Side-chain edits in a minibinder modelled against a mycobacterial methyltransferase

The starting design was a helical, 83-residue minibinder that sat with its second to fifth helices against the methylated-DNA–protein-cysteine methyltransferase of Mycolicibacterium paratuberculosis.

Target sequence: MIEYRTVDSPIGLLTLAGRDPVLTNLRMVDQTYEPSRTGWTENPRAFAGAVEQLGAYFAGELTEFDIELDLRGSEFQRRVWRALQTIPYGETRSYGEIAEQIGAPGAARAVGLANGHNPIAIVVPCHRVIGASGKLTGYGGGLDRKQTLLALERRHSPASLTLFD

Starting design: SEEDENSPKSKEVIKYLDKLIEEYEKDAKEEDDEENKEEMYEILEMLKKAKLMPRKPMIAFIEKNQDYLLDEELETLMRLLGL

In silico complex, binder last:
């Protein structure tokens, strides 16, 4: 039985889904590749641990998630998503760097596709993968949220802390 | 509009779209994963459609489909379109 709930966040309404406590989805509003929600049953009490951690994350108090995930996809997609999980809080990687890390040099576009198919946003940090130029420009939708998540992480990363007054 | 199609930036956008189309075709042919391959061909067809549009409709079409492009591709297209 797939259960779901929604929670408010600084980047809009989030939908969590899975078999509590195991997440299969974390989605933002108007995200591409929307799954069928047939057979999902609302449970506003589900995923309490994940909701608590998301609250701490948006408060800048949590840098690593401890949530059970069931990542469903092709073998290539799962390799990319596991590589995303190795990107430290407040850091970014290029699509090409991820391709090299998973043993598929030259597959930046395929990595980009897998990154976009990420079923569990934020927790699997697809927002930490950016183009080699390092530039992000807000055009609405997903790019604005990506900039917001990266700015949050940069603001609260240990590297941004002042060592003296 | 016709003025947008004749601008130097319009010609640069078309050249960049031709480059992307060529690169997507190459990547799709070499792609082993059937779902990735199919999606790459869909993006290739999207780029071909965009190439045939005047500037303003092209901007709107690219914005509507922005999630299918890499950040670098989107940034370059929008910069060349004067955004």
């Amino acid at each position: 039985m797939i259960e779901y709930r929604t929670v408010d966040s600084p980047i809009g309404l989030l939908t969590l889904a899975g078999r509590d406590p195991v997440l299969t989805n974390l989605r933002m509003v108007d995200q591409t590749y929307e799954p069928s929600r047939t057979g999902w049953t609302e449970n506003p009490r589900a995923f309490a641990g994940a909701v608590e951690q998301l609250g701490a994350y948006f408060a800048g108090e949590l840098t690593e998630f401890d949530i059970e995930l069931d990542l469903r996809g092709s073998e290539f997609q799962r390799r990319v998503w596991r590589a995303l999980q190795t990107i430290p809080y407040g850091e970014t990687r290029s699509y090409g760097e991820i391709a090299e890390q998973i043993g598929a040099p030259g597959a930046a576009r395929a990595v980009g596709l897998a990154n976009g198919h990420n079923p569990i946003a934020i927790v699997v940090p697809c927002h930490r993968v950016i183009g080699a130029s390092g530039k992000l420009t807000g055009y609405g939708g997903g790019l604005d949220r990506k900039q917001t998540l990266l700015a949050l992480e940069r603001r609260h990363s240990p590297a941004s802390l002042t060592l003296f007054d | 509009s016709e003025e947008d199609e004749n601008s130097p930036k319009s010609k640069e956008v078309i050249k960049y779209l031709d480059k992307l189309i060529e690169e997507y075709e190459k990547d799709a042919k070499e792609e082993d994963d059937e779902e990735n391959k199919e999606e790459m061909y869909e993006i290739l067809e999207m780029l071909k459609k965009a190439k045939l549009m005047p500037r303003k409709p092209m901007i709107a079409f690219i914005e509507k489909n922005q999630d299918y492009l890499l950040d670098e591709e989107l940034e370059t297209l929008m910069r060349l379109l004067g955004l």

Binder helix 2 faced target R109, and helix 3 lay along target R109 to H117. Helix 4 met the target loop bearing T32 and Y33, and helix 5 followed the loop from target G131 to Y139. All structures and outcomes here were computed, and none was measured. Each mutant was compared with the working design, the best one up to that point.

The first mutant changed D to P at position 27, where the aspartate formed a salt bridge with target R109. Computed binding went down, and no reliable pose emerged. Proline removed the charge and may also have distorted helix 2.

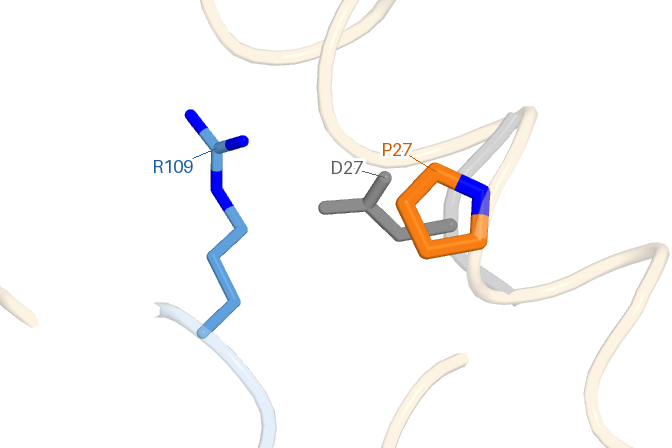
D to P at position 27, overlaid on the earlier pose near target R109, with the old side chain gray, the new one orange and target residues blue. Each close-up shows one of several predicted models, with close polar atoms joined by dashes; the text goes by what most predictions agree on, which may be fewer bonds.

The next mutant combined N to E at position 36, L to M at 70, L to F at 74 and M to L at 78. Binder N36 had grazed target F76, A110 and L113, L70 had rested on target Y95, and L74 and M78 on target Y139. The set was computed to be strongly unfavorable. Its placement was uncertain, and no single edit could be blamed.

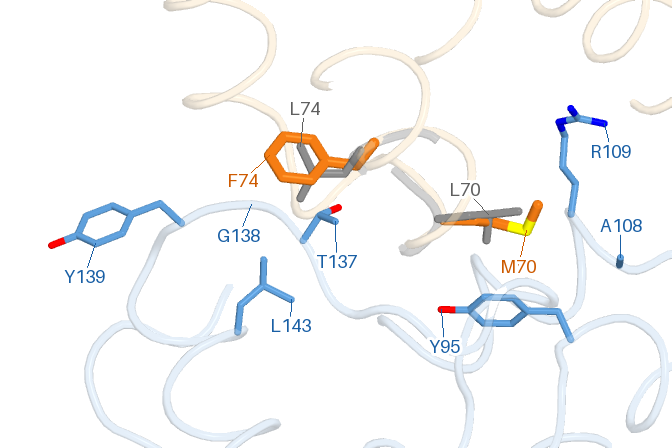
L to M at position 70 and L to F at 74, with target residues including Y95, R109 and Y139.

In helix 5, E to Q at position 73 replaced another salt-bridge partner of target R109. This mutant was predicted to bind far more weakly and could not be placed with confidence. Glutamine is close to glutamate in size, so the missing charge was the likely cause.

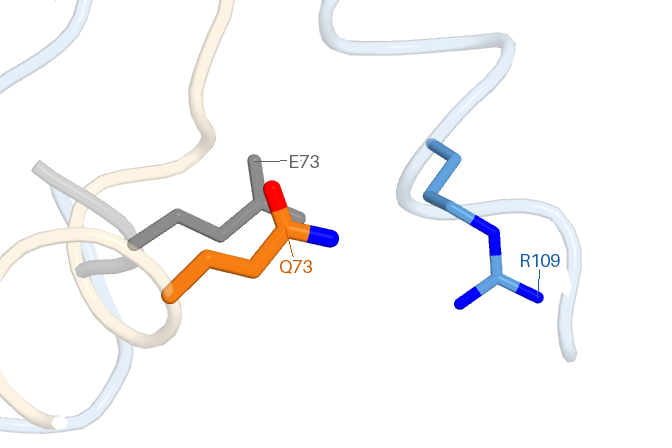
E to Q at position 73, beside target R109.

The edit E to K at position 39 altered a helix 3 residue that hydrogen-bonded to target Y33 and H117 and lay against both and L113. Computed binding fell sharply, leaving no dependable model of the complex. The site probably needed a hydrogen-bond acceptor, which lysine could not supply.

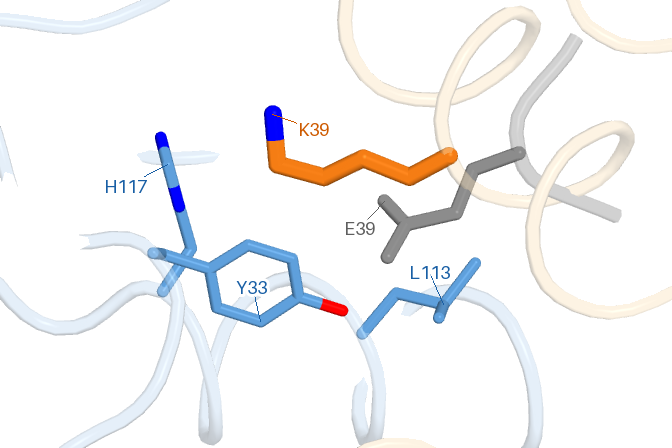
E to K at position 39, with target Y33, L113 and H117.

With E to L at position 72, the binder gave up a glutamate that leaned on target G131. The edit was expected to reduce affinity, and the pose was unresolved. A nonpolar side chain may have been a poor match for the backbone groups of this loop.

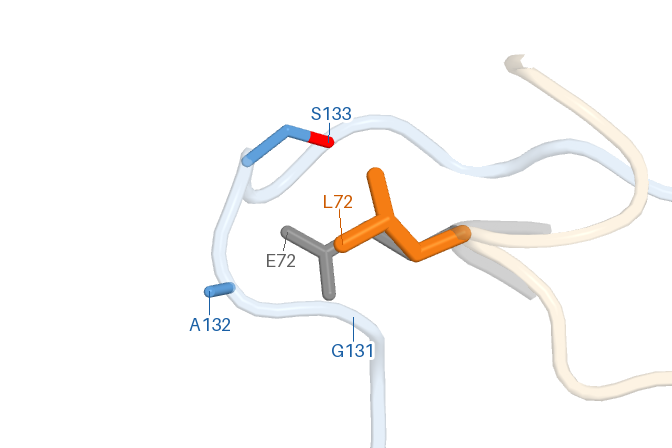
E to L at position 72, next to target G131, A132 and S133.

Another mutant carried M to Y at position 40, where methionine contacted target R109, A110 and L113. It was computed to be unfavorable and yielded no trustworthy pose. One possibility was that the tyrosine hydroxyl lacked a partner on this largely nonpolar patch.

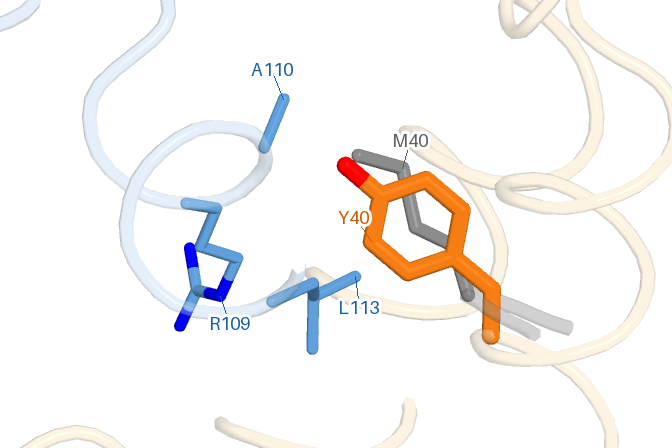
M to Y at position 40, facing target R109, A110 and L113.

The edit E to F at position 73 put a ring in place of the glutamate paired with target R109. Computed binding went down, though less than with glutamine, and the pose was again uncertain. Both results suggested a need for negative charge; their difference in size was unexplained.

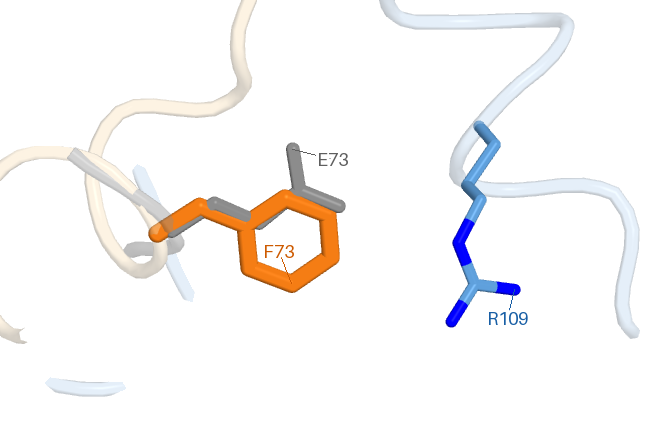
E to F at position 73, beside target R109.

Next, E to M at position 39 exchanged the hydrogen-bond partner of target Y33 and H117 for a nonpolar chain of similar length. Much weaker binding was predicted, with no convincing pose. Since a neutral residue also fared badly, lysine's positive charge was unlikely to be the whole problem.

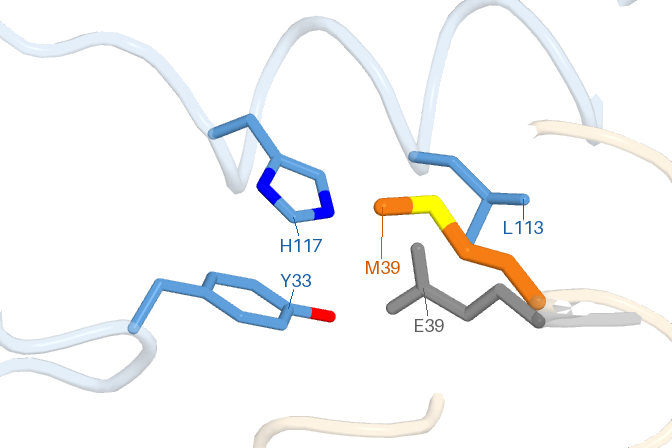
E to M at position 39, overlaid on the earlier pose with target Y33, L113 and H117.

In helix 5, M to Q at position 78 replaced a methionine lying on target Y139. The edit was expected to reduce affinity. Glutamine still reached the ring, but binder L74 no longer did, and binder D67 lost its hydrogen bond to target T32. A polar amide probably weakened the hydrophobic cluster around Y139.

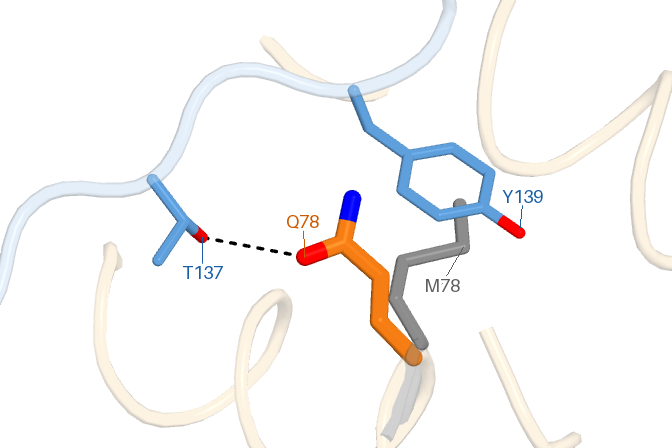
M to Q at position 78, near target T137 and Y139.

The edit L to Y at position 70 enlarged the binder loop residue that rested on target Y95. It was computed to be highly unfavorable, and the binder's position was left in doubt. The ring may have been too bulky for the space beside Y95.

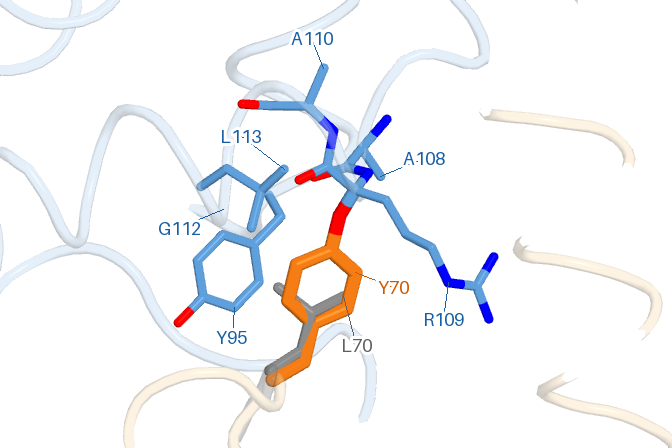
L to Y at position 70, among target residues including Y95, R109 and L113.

At the start of helix 5, D to P at position 71 removed a hydrogen bond to target Y95, a contact with L136 and a salt bridge with K146. The mutant was predicted to bind more weakly and had no reliable pose. Proline is often tolerated at the start of a helix, so the lost polar interactions seemed the likelier cause.

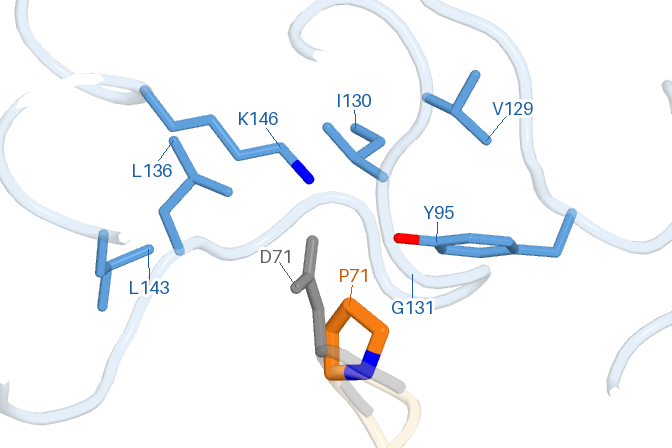
D to P at position 71, with target residues including Y95, L136 and K146.

The edit E to D at position 72 shortened the acid that touched target G131. Computed binding went up, and this mutant became the working design. Aspartate kept that contact and added a hydrogen bond to the backbone of target A132. The shorter chain apparently held its carboxylate at a better distance from the loop.

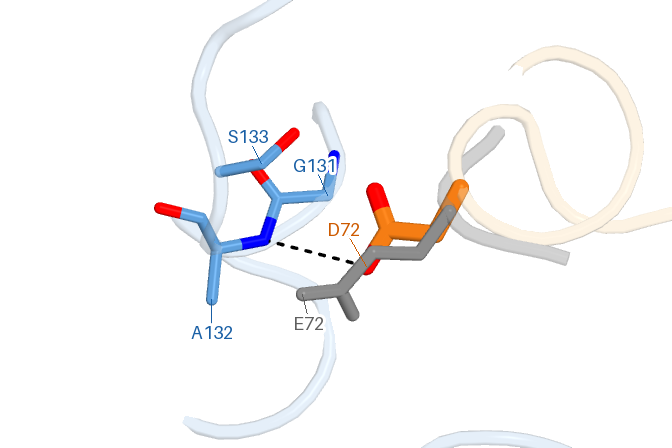
E to D at position 72, next to target G131, A132 and S133.

In helix 4, E to I at position 63 replaced a glutamate that only brushed target Y139. The edit was expected to enhance affinity and was kept. Isoleucine settled against the ring, plausibly a better partner for it than a charged group. Binder Q66 and D67 gained hydrogen bonds to the backbone of target Y139 and G142, respectively, while those from binder D67 to target T32 and binder D71 to target Y95 disappeared.

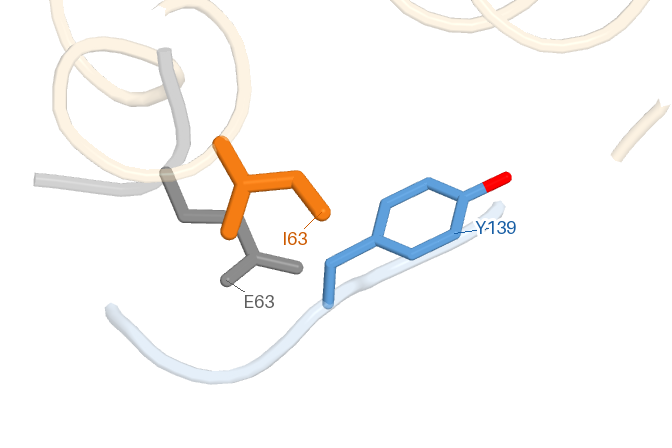
E to I at position 63, beside target Y139.

On this background, E to M at position 39 was tested again, with the glutamate still hydrogen-bonded to target Y33 and H117. Computed binding dropped steeply. Methionine lay against target Y33, L113 and H117 but bonded to none, and binder Q66 and D67 lost their new backbone bonds. Nonpolar contact seemed unable to replace the carboxylate.

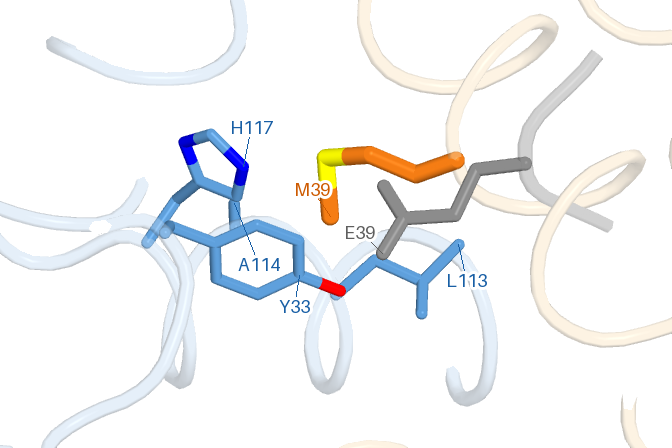
E to M at position 39, with target Y33, L113, A114 and H117.

The edit D to L at position 72 removed an aspartate that by now touched target G131 and hydrogen-bonded to the backbone of A132 and S133 and to the S133 side chain. It was computed to be unfavorable. Leucine made only glancing contact with G131, supporting the idea that this loop called for a hydrogen-bond acceptor.

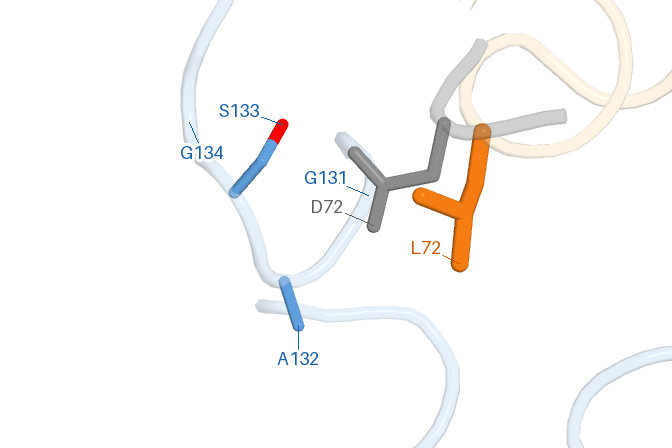
D to L at position 72, along target G131 to G134.

One helical turn along, E to I at position 75 changed a residue that lay against target K135 without forming a salt bridge. The mutant was predicted to bind more tightly and became the working design. Isoleucine kept the K135 contact and reached target L143, while binder D71 regained its hydrogen bond to target Y95. The lysine's hydrocarbon stem probably mattered more here than its charge.

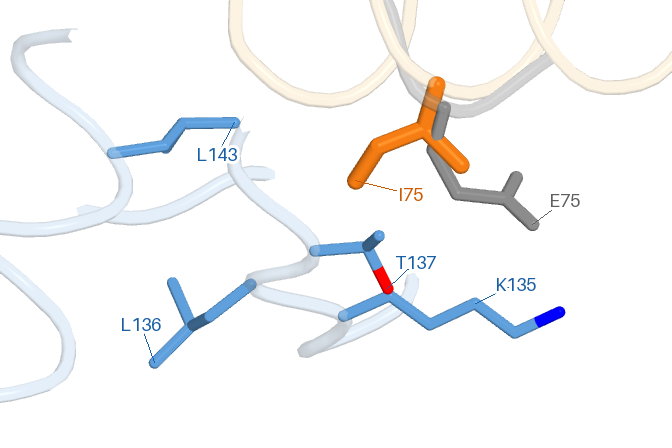
E to I at position 75, with target K135, L136, T137 and L143.

A further mutant combined E to Q at position 35, E to D at 39, M to F at 40 and Y to M at 68. Binder E35 had no stable contact, E39 bonded to target Y33 and H117, M40 touched target A110 and L113, and Y68 lay on target T32 and Y33. Together the edits were computed to be favorable, and all were carried forward. Binder Q35 skimmed target S74 and Q77, D39 kept the H117 bond but not the Y33 bond, F40 covered target R109, A110 and L113, and M68 retained the tyrosine's contacts. Helix 4 traded its bonds to target Y139 and G142 for backbone hydrogen bonds from binder K64 and Q66 to target T32. No edit could be credited alone, but a shorter acid at 39 and a ring without a hydroxyl at 40 were tolerated in this company.

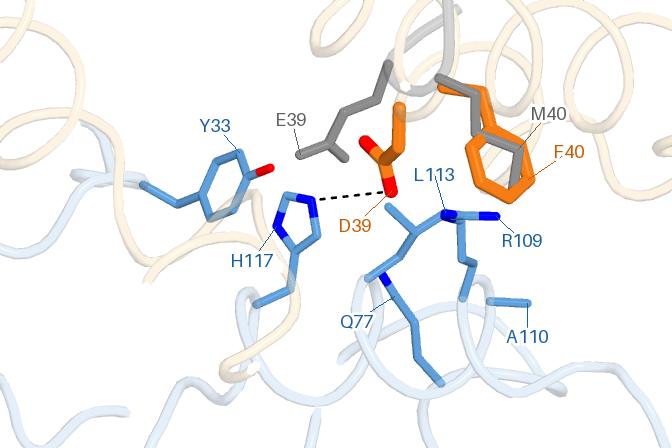
E to D at position 39 and M to F at 40, with target residues including Y33, R109, L113 and H117.

The edit D to A at position 67 trimmed a residue that touched target T32 and Y33 and hydrogen-bonded to T32 through both backbone and side chain. Computed binding went down. Alanine kept the backbone bond and touched target G116, but lost the side-chain bond and the Y33 contact, which probably helped anchor helix 4.

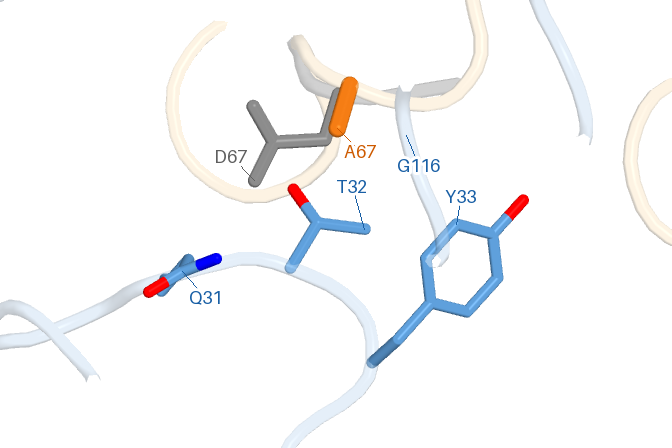
D to A at position 67, near target Q31, T32, Y33 and G116.

The best design overall carried Q35, D39, F40, I63, M68, D72 and I75. It was predicted to bind far more tightly than the starting design, with a confidently modelled interface.

Final design: SEEDENSPKSKEVIKYLDKLIEEYEKDAKEEDDEQNKEDFYEILEMLKKAKLMPRKPMIAFIIKNQDMLLDDELITLMRLLGL

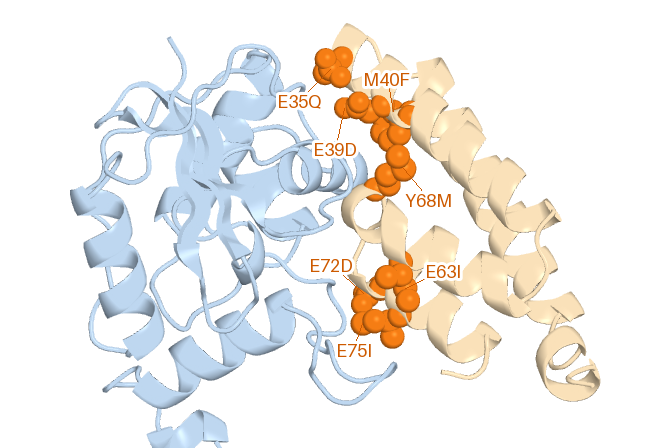
The whole final complex, with the target pale blue, the binder pale orange and side chains that differ from the start as orange spheres.

Overall, the predictions favored acids at binder positions 27 and 73 around target R109, which binder E23 and Y24 also engaged, and an acid at 39 facing target H117. They favored aspartate at 67 for target T32, at 71 for target Y95 and K146, and at 72 for the loop from target G131 to S133. Nonpolar side chains suited position 40 over target A110 and L113, 70 beside target Y95, 74 and 78 on target Y139, and 75 along target K135. Isoleucine was also preferred at 63, although its Y139 contact did not persist in the final model. The predictions argued against neutralizing or reversing those acids, against proline at 27 or 71, against tyrosine at 40 or 70, and against glutamine at 78.